# Tuning a minibinder against a STAS/SEC14 domain protein

The target is a STAS/SEC14 domain-containing protein from Sphingomonas.

Target sequence: MFEEPGFTFGYDADGGILTITLVGLWTMQTVAAYAAATEELRGTAPPGATSDRTLVDLRRAHLHVRDVAAALSTFHERHAAQTRRTAVVVGSALGAIQARRISPARETRSFADIAAARAWLIAPGGADTDG

Starting binder sequence: SKREEIEELLDEHGDPFPAQLVSVNGKLFYRFGPLRLSVEDDDVTVRISPDLSPEQRAFAVELFASVVAVLER

Modelled complex:
């Protein structure tokens, strides 16, 4: 049994992070709604809010239907240049495979927990700067 | 205040769905028919289902974007 399919946009103003939570078993109808909503957001939100830091929470998403995965992969590749860093939160090994299939070739990093993802997104640069 | 600006913005978007203020465990939500927007201090969220019409979806996104613009200032 899957949750009602959909997605949530969020904004963490302290971190300057656009958050996107995907939920349920997606169909091509869900992909079409998501693509349209994302393009609308890109055209209406402040530029920094949609271009700097993005956190995608996939822990409650089921995106493995082949057509869905392919469409999401294509959509995200088309828009990859518009986001500096994307952190993806997954809850399982299957979720990590799912994330890889839909992620663009550009920098996208997977995490098991939201706090770790957030910390990486707000970090100023290289992790081991000693001076 | 940002809270006052957000409340005014939400009141202005009462058509076609009047805003309903709902409190759950001390946290406030704004509900617009099938849409729910949560605003807590520096955070805002909006849930979008695939069953929304294109017009309802655009309304939800535009509302979310407007709140983000206030929070960013």
């Amino acid at each position: 049994m899957f949750e009602e399919p959909g997605f949530t946009f969020g904004y963490d103003a302290d971190g300057g992070i656009l958050t996107i939570t995907l939920v349920g078993l997606w169909t091509m109808q869900t992909v079409a709604a998501y693509a349209a909503a994302t393009e609308e957001l890109r055209g209406t939100a402040p530029p920094g809010a949609t271009s700097d830091r993005t956190l995608v929470d996939l822990r409650r998403a089921h995106l493995h239907v082949r057509d869905v995965a392919a469409a999401l992969s294509t959509f995200h590749e088309r828009h990859a240049a518009q986001t500096r860093r994307t952190a993806v939160v997954v809850g399982s090994a299957l979720g990590a495979i799912q994330a890889r299939r839909i992620s663009p070739a550009r920098e996208t990093r997977s995490f098991a927990d939201i706090a770790a993802a957030r910390a990486w997104l707000i970090a100023p640069g290289g992790a081991d700067t000693d001076g | 205040s940002k809270r006052e600006e957000i409340e005014e913005l939400l009141d202005e978007h009462g058509d076609p769905f009047p805003a309903q203020l709902v409190s759950v465990n001390g946290k406030l939500f704004y509900r617009f028919g099938p849409l729910r927007l949560s605003v807590e201090d520096d955070d805002v969220t909006v849930r979008i289902s695939p069953d929304l019409s294109p017009e309802q979806r655009a309304f939800a996104v535009e509302l979310f974007a407007s709140v983000v613009a206030v929070l960013e200032r």

All structures and binding changes described here are computed predictions, not measurements.

## The rim and the second helix

The first round edits the binder from R to E at position 31, away from the interface, and E to L at position 72, where helix 2 rests on target P46. Would this strengthen the grip? No, the predicted grip weakens. L72 adds target Y11, so its contacts leave the decline unexplained. The starting design remains the reference, the best design so far, on which each round builds.

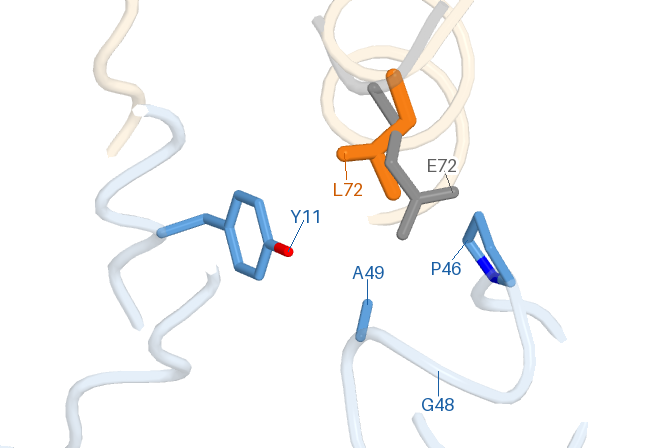
E to L at position 72 near target Y11 and P46, with the old side chain gray, the new one orange and target residues blue. These views use one predicted model apiece and draw its polar contacts as dashes; the text goes by what most predictions agree on, which may be fewer bonds.

Next come D to Y at position 51, a loop residue near the like-charged target E4, and L to D at position 71, which grazes target A13. Is binding diminished? Yes, predicted binding falls. Y51 lies against target E4, but binder D42 loses its backbone hydrogen bond to target A13, which may outweigh that gain.

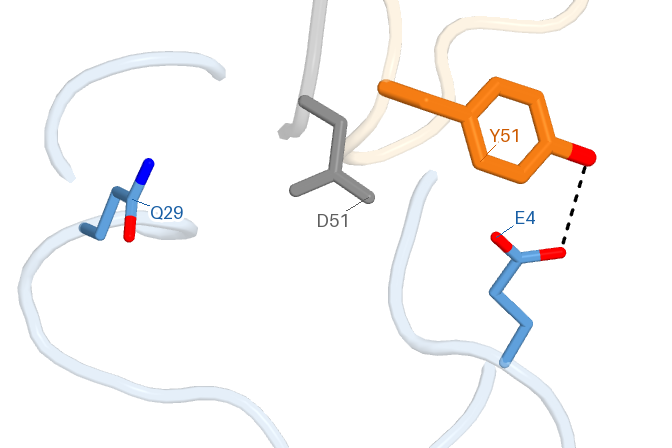
D to Y at position 51, with target E4 and Q29.

Take I to F at position 48, on strand 4 against target F7 and F9. In helix 2, add A to K at position 58, near target E40; V to M at position 61, against target A37, E40 and L41; and A to K at position 69, on target P46. Does this variant lose affinity? Yes, a loss is predicted. K58 settles against target E40 and M61 reaches target F9, but the backbone bond to target A13 again disappears. The added bulk may shift the binder.

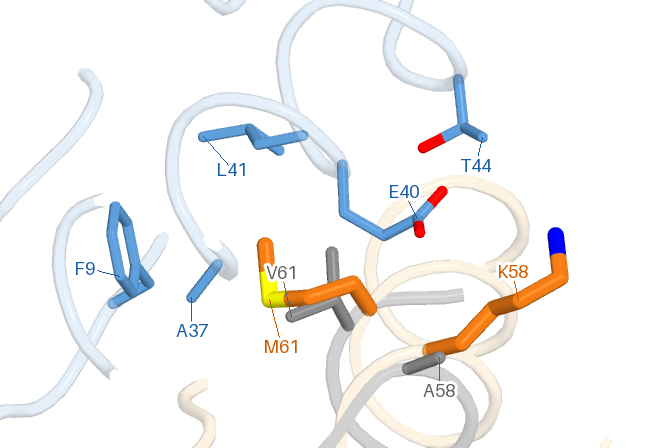
V to M at position 61 and A to K at position 58, with target F9, A37, E40 and L41.

Helix 2 now receives R to E at position 57, which lies on target A33 and A37, and L to F at position 71, beside target A13. Would one anticipate poorer binding than the reference? Yes, weaker binding is expected. E57 hydrogen-bonds to the backbone of target A37 and F71 leans on target A13, while binder P50 leaves target T30. These contacts offer no clear explanation.

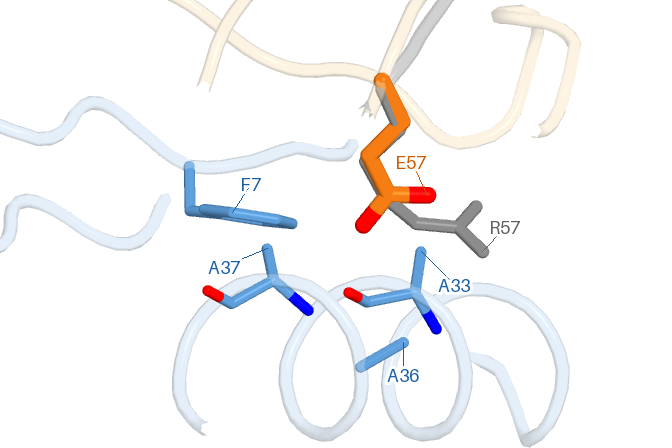
R to E at position 57, with target A33 and A37.

## The loop before strand 4

Consider D to N at position 42 and D to T at position 43, whose aspartates sit near target D14 and D12 respectively. Is the result a stronger binder, a weaker one or no change? It is predicted to be stronger, and becomes the reference. N42 keeps the backbone bond to target A13 and hydrogen-bonds to target D14, while T43 only brushes the surface. Together the edits probably relieve repulsion between negative charges.

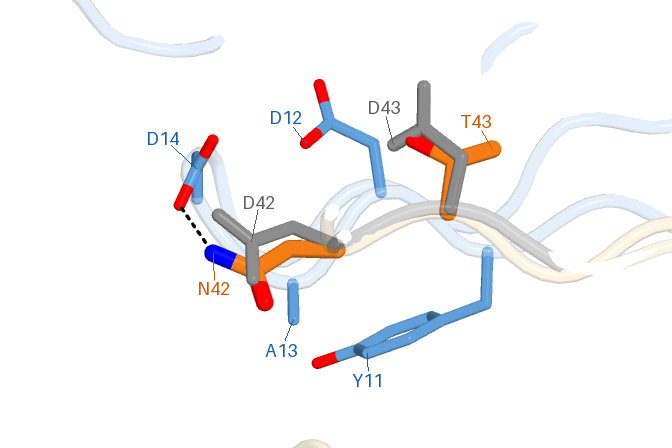
D to N at position 42 and D to T at position 43, with target D12, A13 and D14.

## Helix 2 and the neighbouring strand

Away from the interface come G to N at position 14 and P to K at position 16. With them go T to S at position 45, which skims target T8, F9 and G10, and A to S at position 65, against target T44. Would these tighten the grip? Yes, modelled binding strengthens, and all four edits enter the reference. The small S65 hydroxyl bonds to target T44 and the backbone of target A45, a plausible cause, though this round does not isolate it.

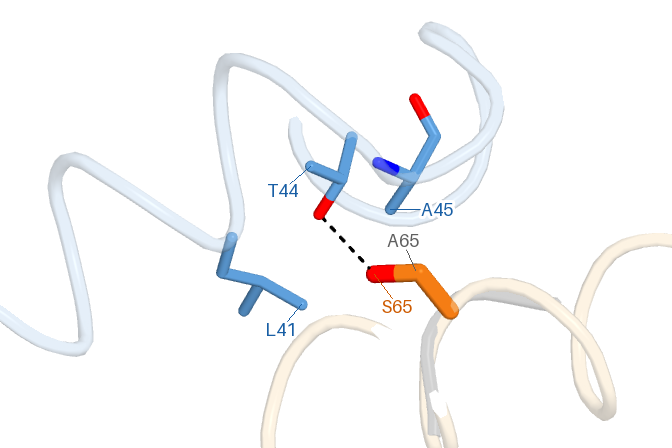
A to S at position 65, with target T44 and A45.

The next variant has S to L at position 49, near target P5 and G6; R to Y at position 57, on target A33 and A37; V to I at position 61, against target F9, A37, E40 and L41; and A to V at position 69, on target P46. Is binding diminished? Yes, in the prediction. Y57 shifts to target A36, I61 leaves target A37, and binder S65 loses its bond to target A45. Altered side-chain shapes may seat the helix less well.

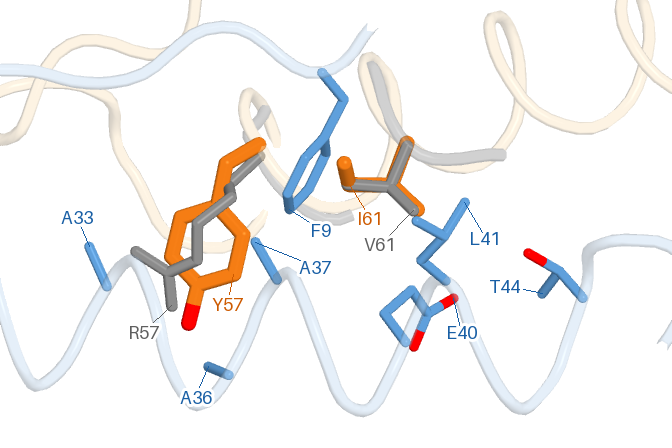
V to I at position 61 and R to Y at position 57, with target A33, A36, A37 and L41.

Now try V to L at position 46, backbone-paired with target F9; F to R at position 64, nestled among target F9, G10, Y11, L18 and L41; S to N at position 65, bonded to target T44 and A45; and V to K at position 68, on target Y11 and P46. Is affinity lost? Yes, predicted affinity drops sharply. R64 bonds to the backbone of target G10 but rests only against target L41, while N65 and K68 lose target A45 and P46 respectively. Placing charge in a hydrophobic patch probably contributes.

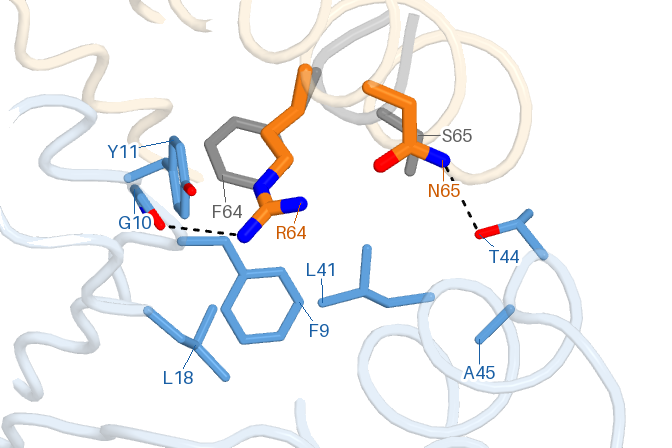
F to R at position 64 and S to N at position 65, with target F9, Y11, L41 and T44.

Two lightly engaged serines change next: S to G at position 45, by target T8 to G10, and S to D at position 49, by target P5 and G6. They accompany E to D at position 62, near target E40, and A to P at position 69, on target P46. Would one expect poorer binding? Yes, far weaker binding is predicted. D62 still faces a like charge, and binder S65 loses its bond to target A45. Proline may distort the helix, and glycine may loosen the strand.

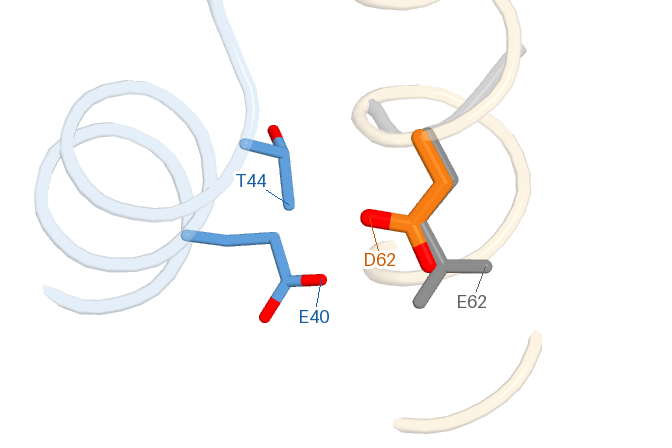
E to D at position 62, with target E40 and T44.

Another round combines S to M at position 45, by target T8 to G10; E to Q at position 62, near target E40; F to L at position 64, in the hydrophobic patch; and E to I at position 72, now hydrogen-bonded to target Y11. Stronger, weaker or unchanged? Computed binding is about the same, so the reference stays. L64 retains only target F9, but M45 lies across target T8 and G10, and Q62 hydrogen-bonds to target E40. Gains and losses may cancel.

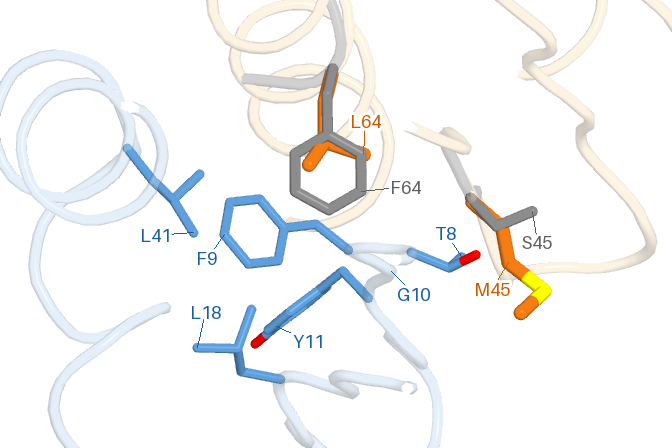
F to L at position 64 and S to M at position 45, with target T8, F9, G10 and L41.

Pair I to Y at position 48, against target F7 and F9, with F to K at position 64, in the same hydrophobic patch. Would the grip strengthen? No, it is predicted to weaken greatly. Y48 adds target A37, while K64 bonds to the backbone of target A49 and abandons target Y11, L18 and L41. Since the leucine variant holds up, charge here seems costlier than lost contact alone.

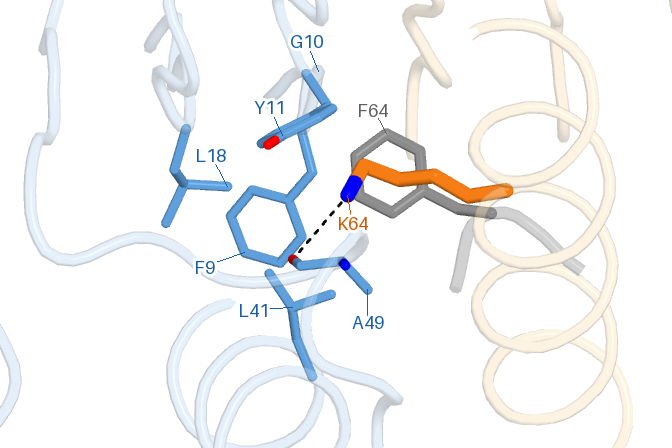
F to K at position 64, with target F9, Y11, L18, L41 and A49.

S to G at position 45, beside target T8 to G10, returns with S to D at position 65, bonded to target T44 and A45. Is binding diminished? Yes, modelled binding declines. D65 keeps only target T44, and binder V68 and A69 part from target P46. A larger, charged group may fit poorly here, though the glycine could also contribute.

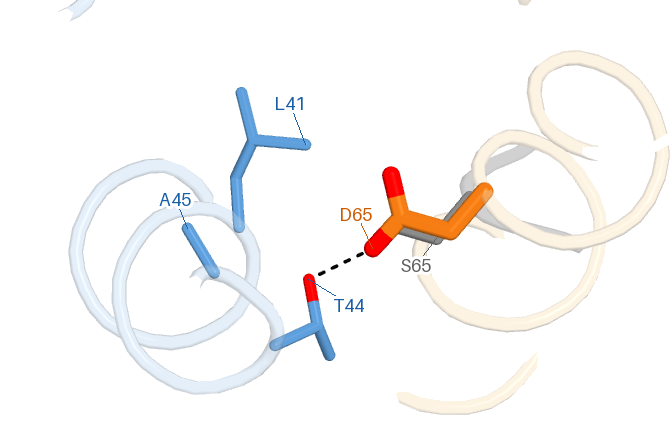
S to D at position 65, with target T44 and A45.

## The strands behind the interface

The edits S to D at position 23, F to N at position 32, L to V at position 35 and S to V at position 38 all replace residues without lasting target contact. Does the variant lose affinity? No, it gains predicted affinity and becomes the reference. The new residues also stay clear of the target. Binder T43 now rests on target D12, and binder R47 is no longer near the like-charged target R60. The effect may be indirect; its cause is unclear.

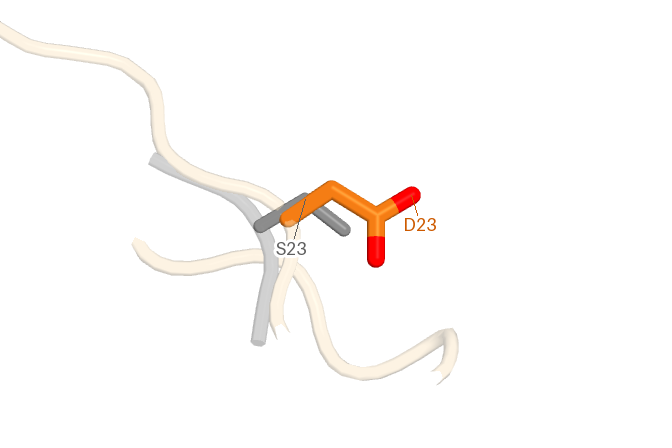
S to D at position 23, with no target residue close enough to draw.

## The paired strand and its flanks

Take T to D at position 43, on target D12; V to I at position 44, backbone-paired with target Y11; P to A at position 50, against target P5, Q29 and T30; and E to L at position 72, bonded to target Y11. Would one anticipate poorer binding? Yes, weaker binding is predicted. A50 gains a backbone bond to target P5 but loses target Q29, and L72 cannot keep its predecessor's hydrogen bond. Renewed repulsion between D43 and target D12 probably adds to the cost.

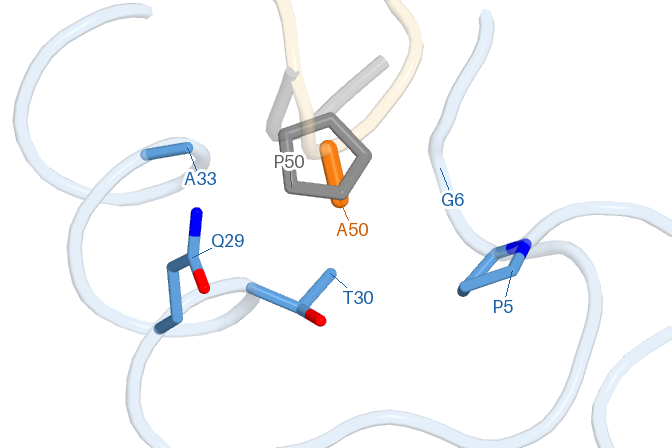
P to A at position 50, with target P5, Q29 and T30.

Now combine N to D at position 42, bonded to target A13 and D14; V to I at position 44, paired with target Y11; V to R at position 61, against target A37, E40 and L41; and S to R at position 65, bonded to target T44 and A45. Does this count as stronger, weaker or unchanged? The prediction is much weaker. R61 keeps only target E40, R65 loses the serine's hydrogen bonds, and D42 faces the charge of target D14. Both arginines are probably too large for these close-fitting sites.

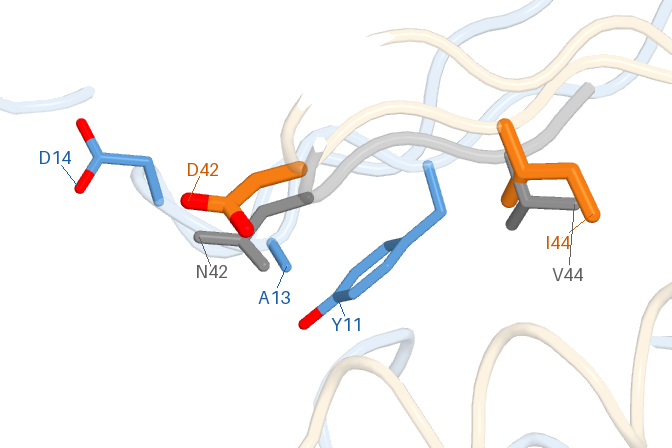
N to D at position 42 and V to I at position 44, with target Y11, A13 and D14.

Consider N to M at position 42, bonded to target A13 and D14; V to D at position 46, paired with target F9; D to E at position 51, grazing target Q29; and L to K at position 71, grazing target A13. Would these improve the grip? No, predicted binding is far weaker. The binder cannot be placed reliably, so its new contacts are unknown. Aspartate, charged and ill-suited to strands, may disrupt the pairing.

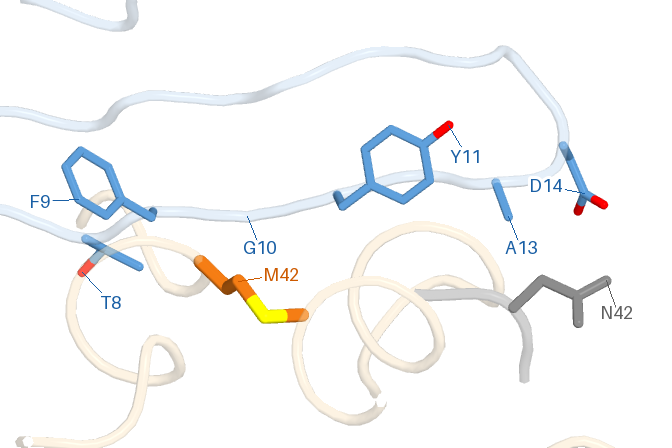
N to M at position 42, overlaid on the reference's pose, with target A13 and D14.

Try V to I at position 44 and V to L at position 46, paired with target Y11 and F9, alongside L to E at position 71, near target A13, and E to Y at position 72, bonded to target Y11. Is binding diminished? Yes, computed binding falls steeply. The strand pairing survives and I44 and E71 press on target Y11, but binder F64 loses that residue, as does Y72, which reaches target G48 and A49. Crowding may displace helix 2.

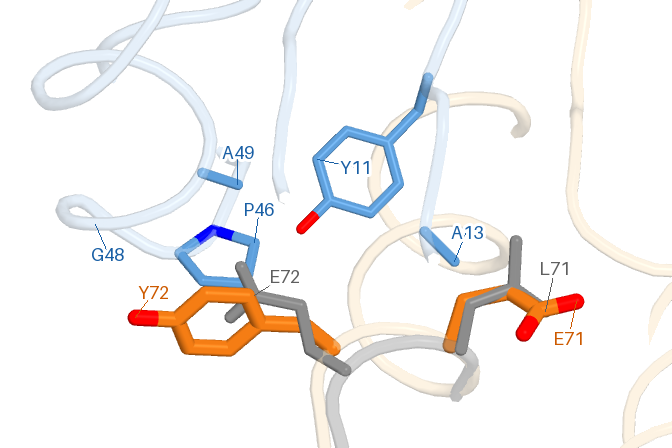
E to Y at position 72 and L to E at position 71, with target Y11, A13, P46 and G48.

## The whole interface

The best design is predicted to bind far better than the start. It carries N14, K16, D23, N32, V35, V38, N42, T43, S45 and S65.

Its sequence: SKREEIEELLDEHNDKFPAQLVDVNGKLFYRNGPVRLVVEDNTVSVRISPDLSPEQRAFAVELFSSVVAVLER

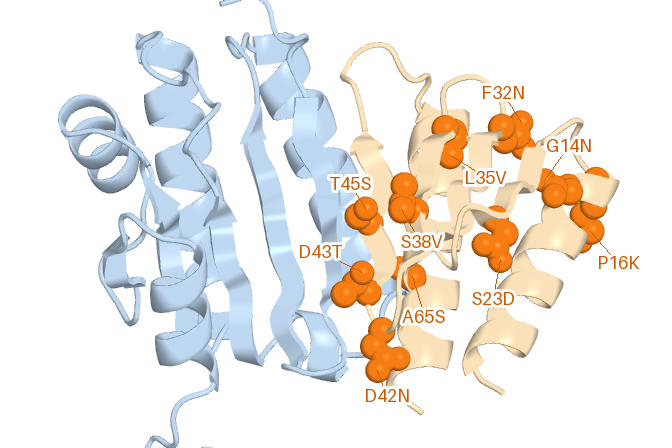
The final complex, with the target pale blue, the binder pale orange and side chains that differ from the start as orange spheres.

The predictions favor a binder strand whose V44, V46 and I48 pair by backbone with target Y11, F9 and F7. Before it, they favor neutral polar N42 and T43 beside the acidic target D14 and D12, and after it, P50 against target P5, Q29 and T30.

On helix 2, they favor R57 across target A33 and A37, compact V61, hydrophobic F64 in the patch around target F9 and L41, and a small serine at position 65 bonding to target T44 and A45. Binder V68, A69 and E72 cover the surface around target Y11 and P46.

Because the edits come in groups, individual roles remain inferences. Still, the predictions argue against acids at positions 42, 43 and 46, positive charge at 64, larger side chains at 61 and 65, glycine in the paired strand and proline in helix 2.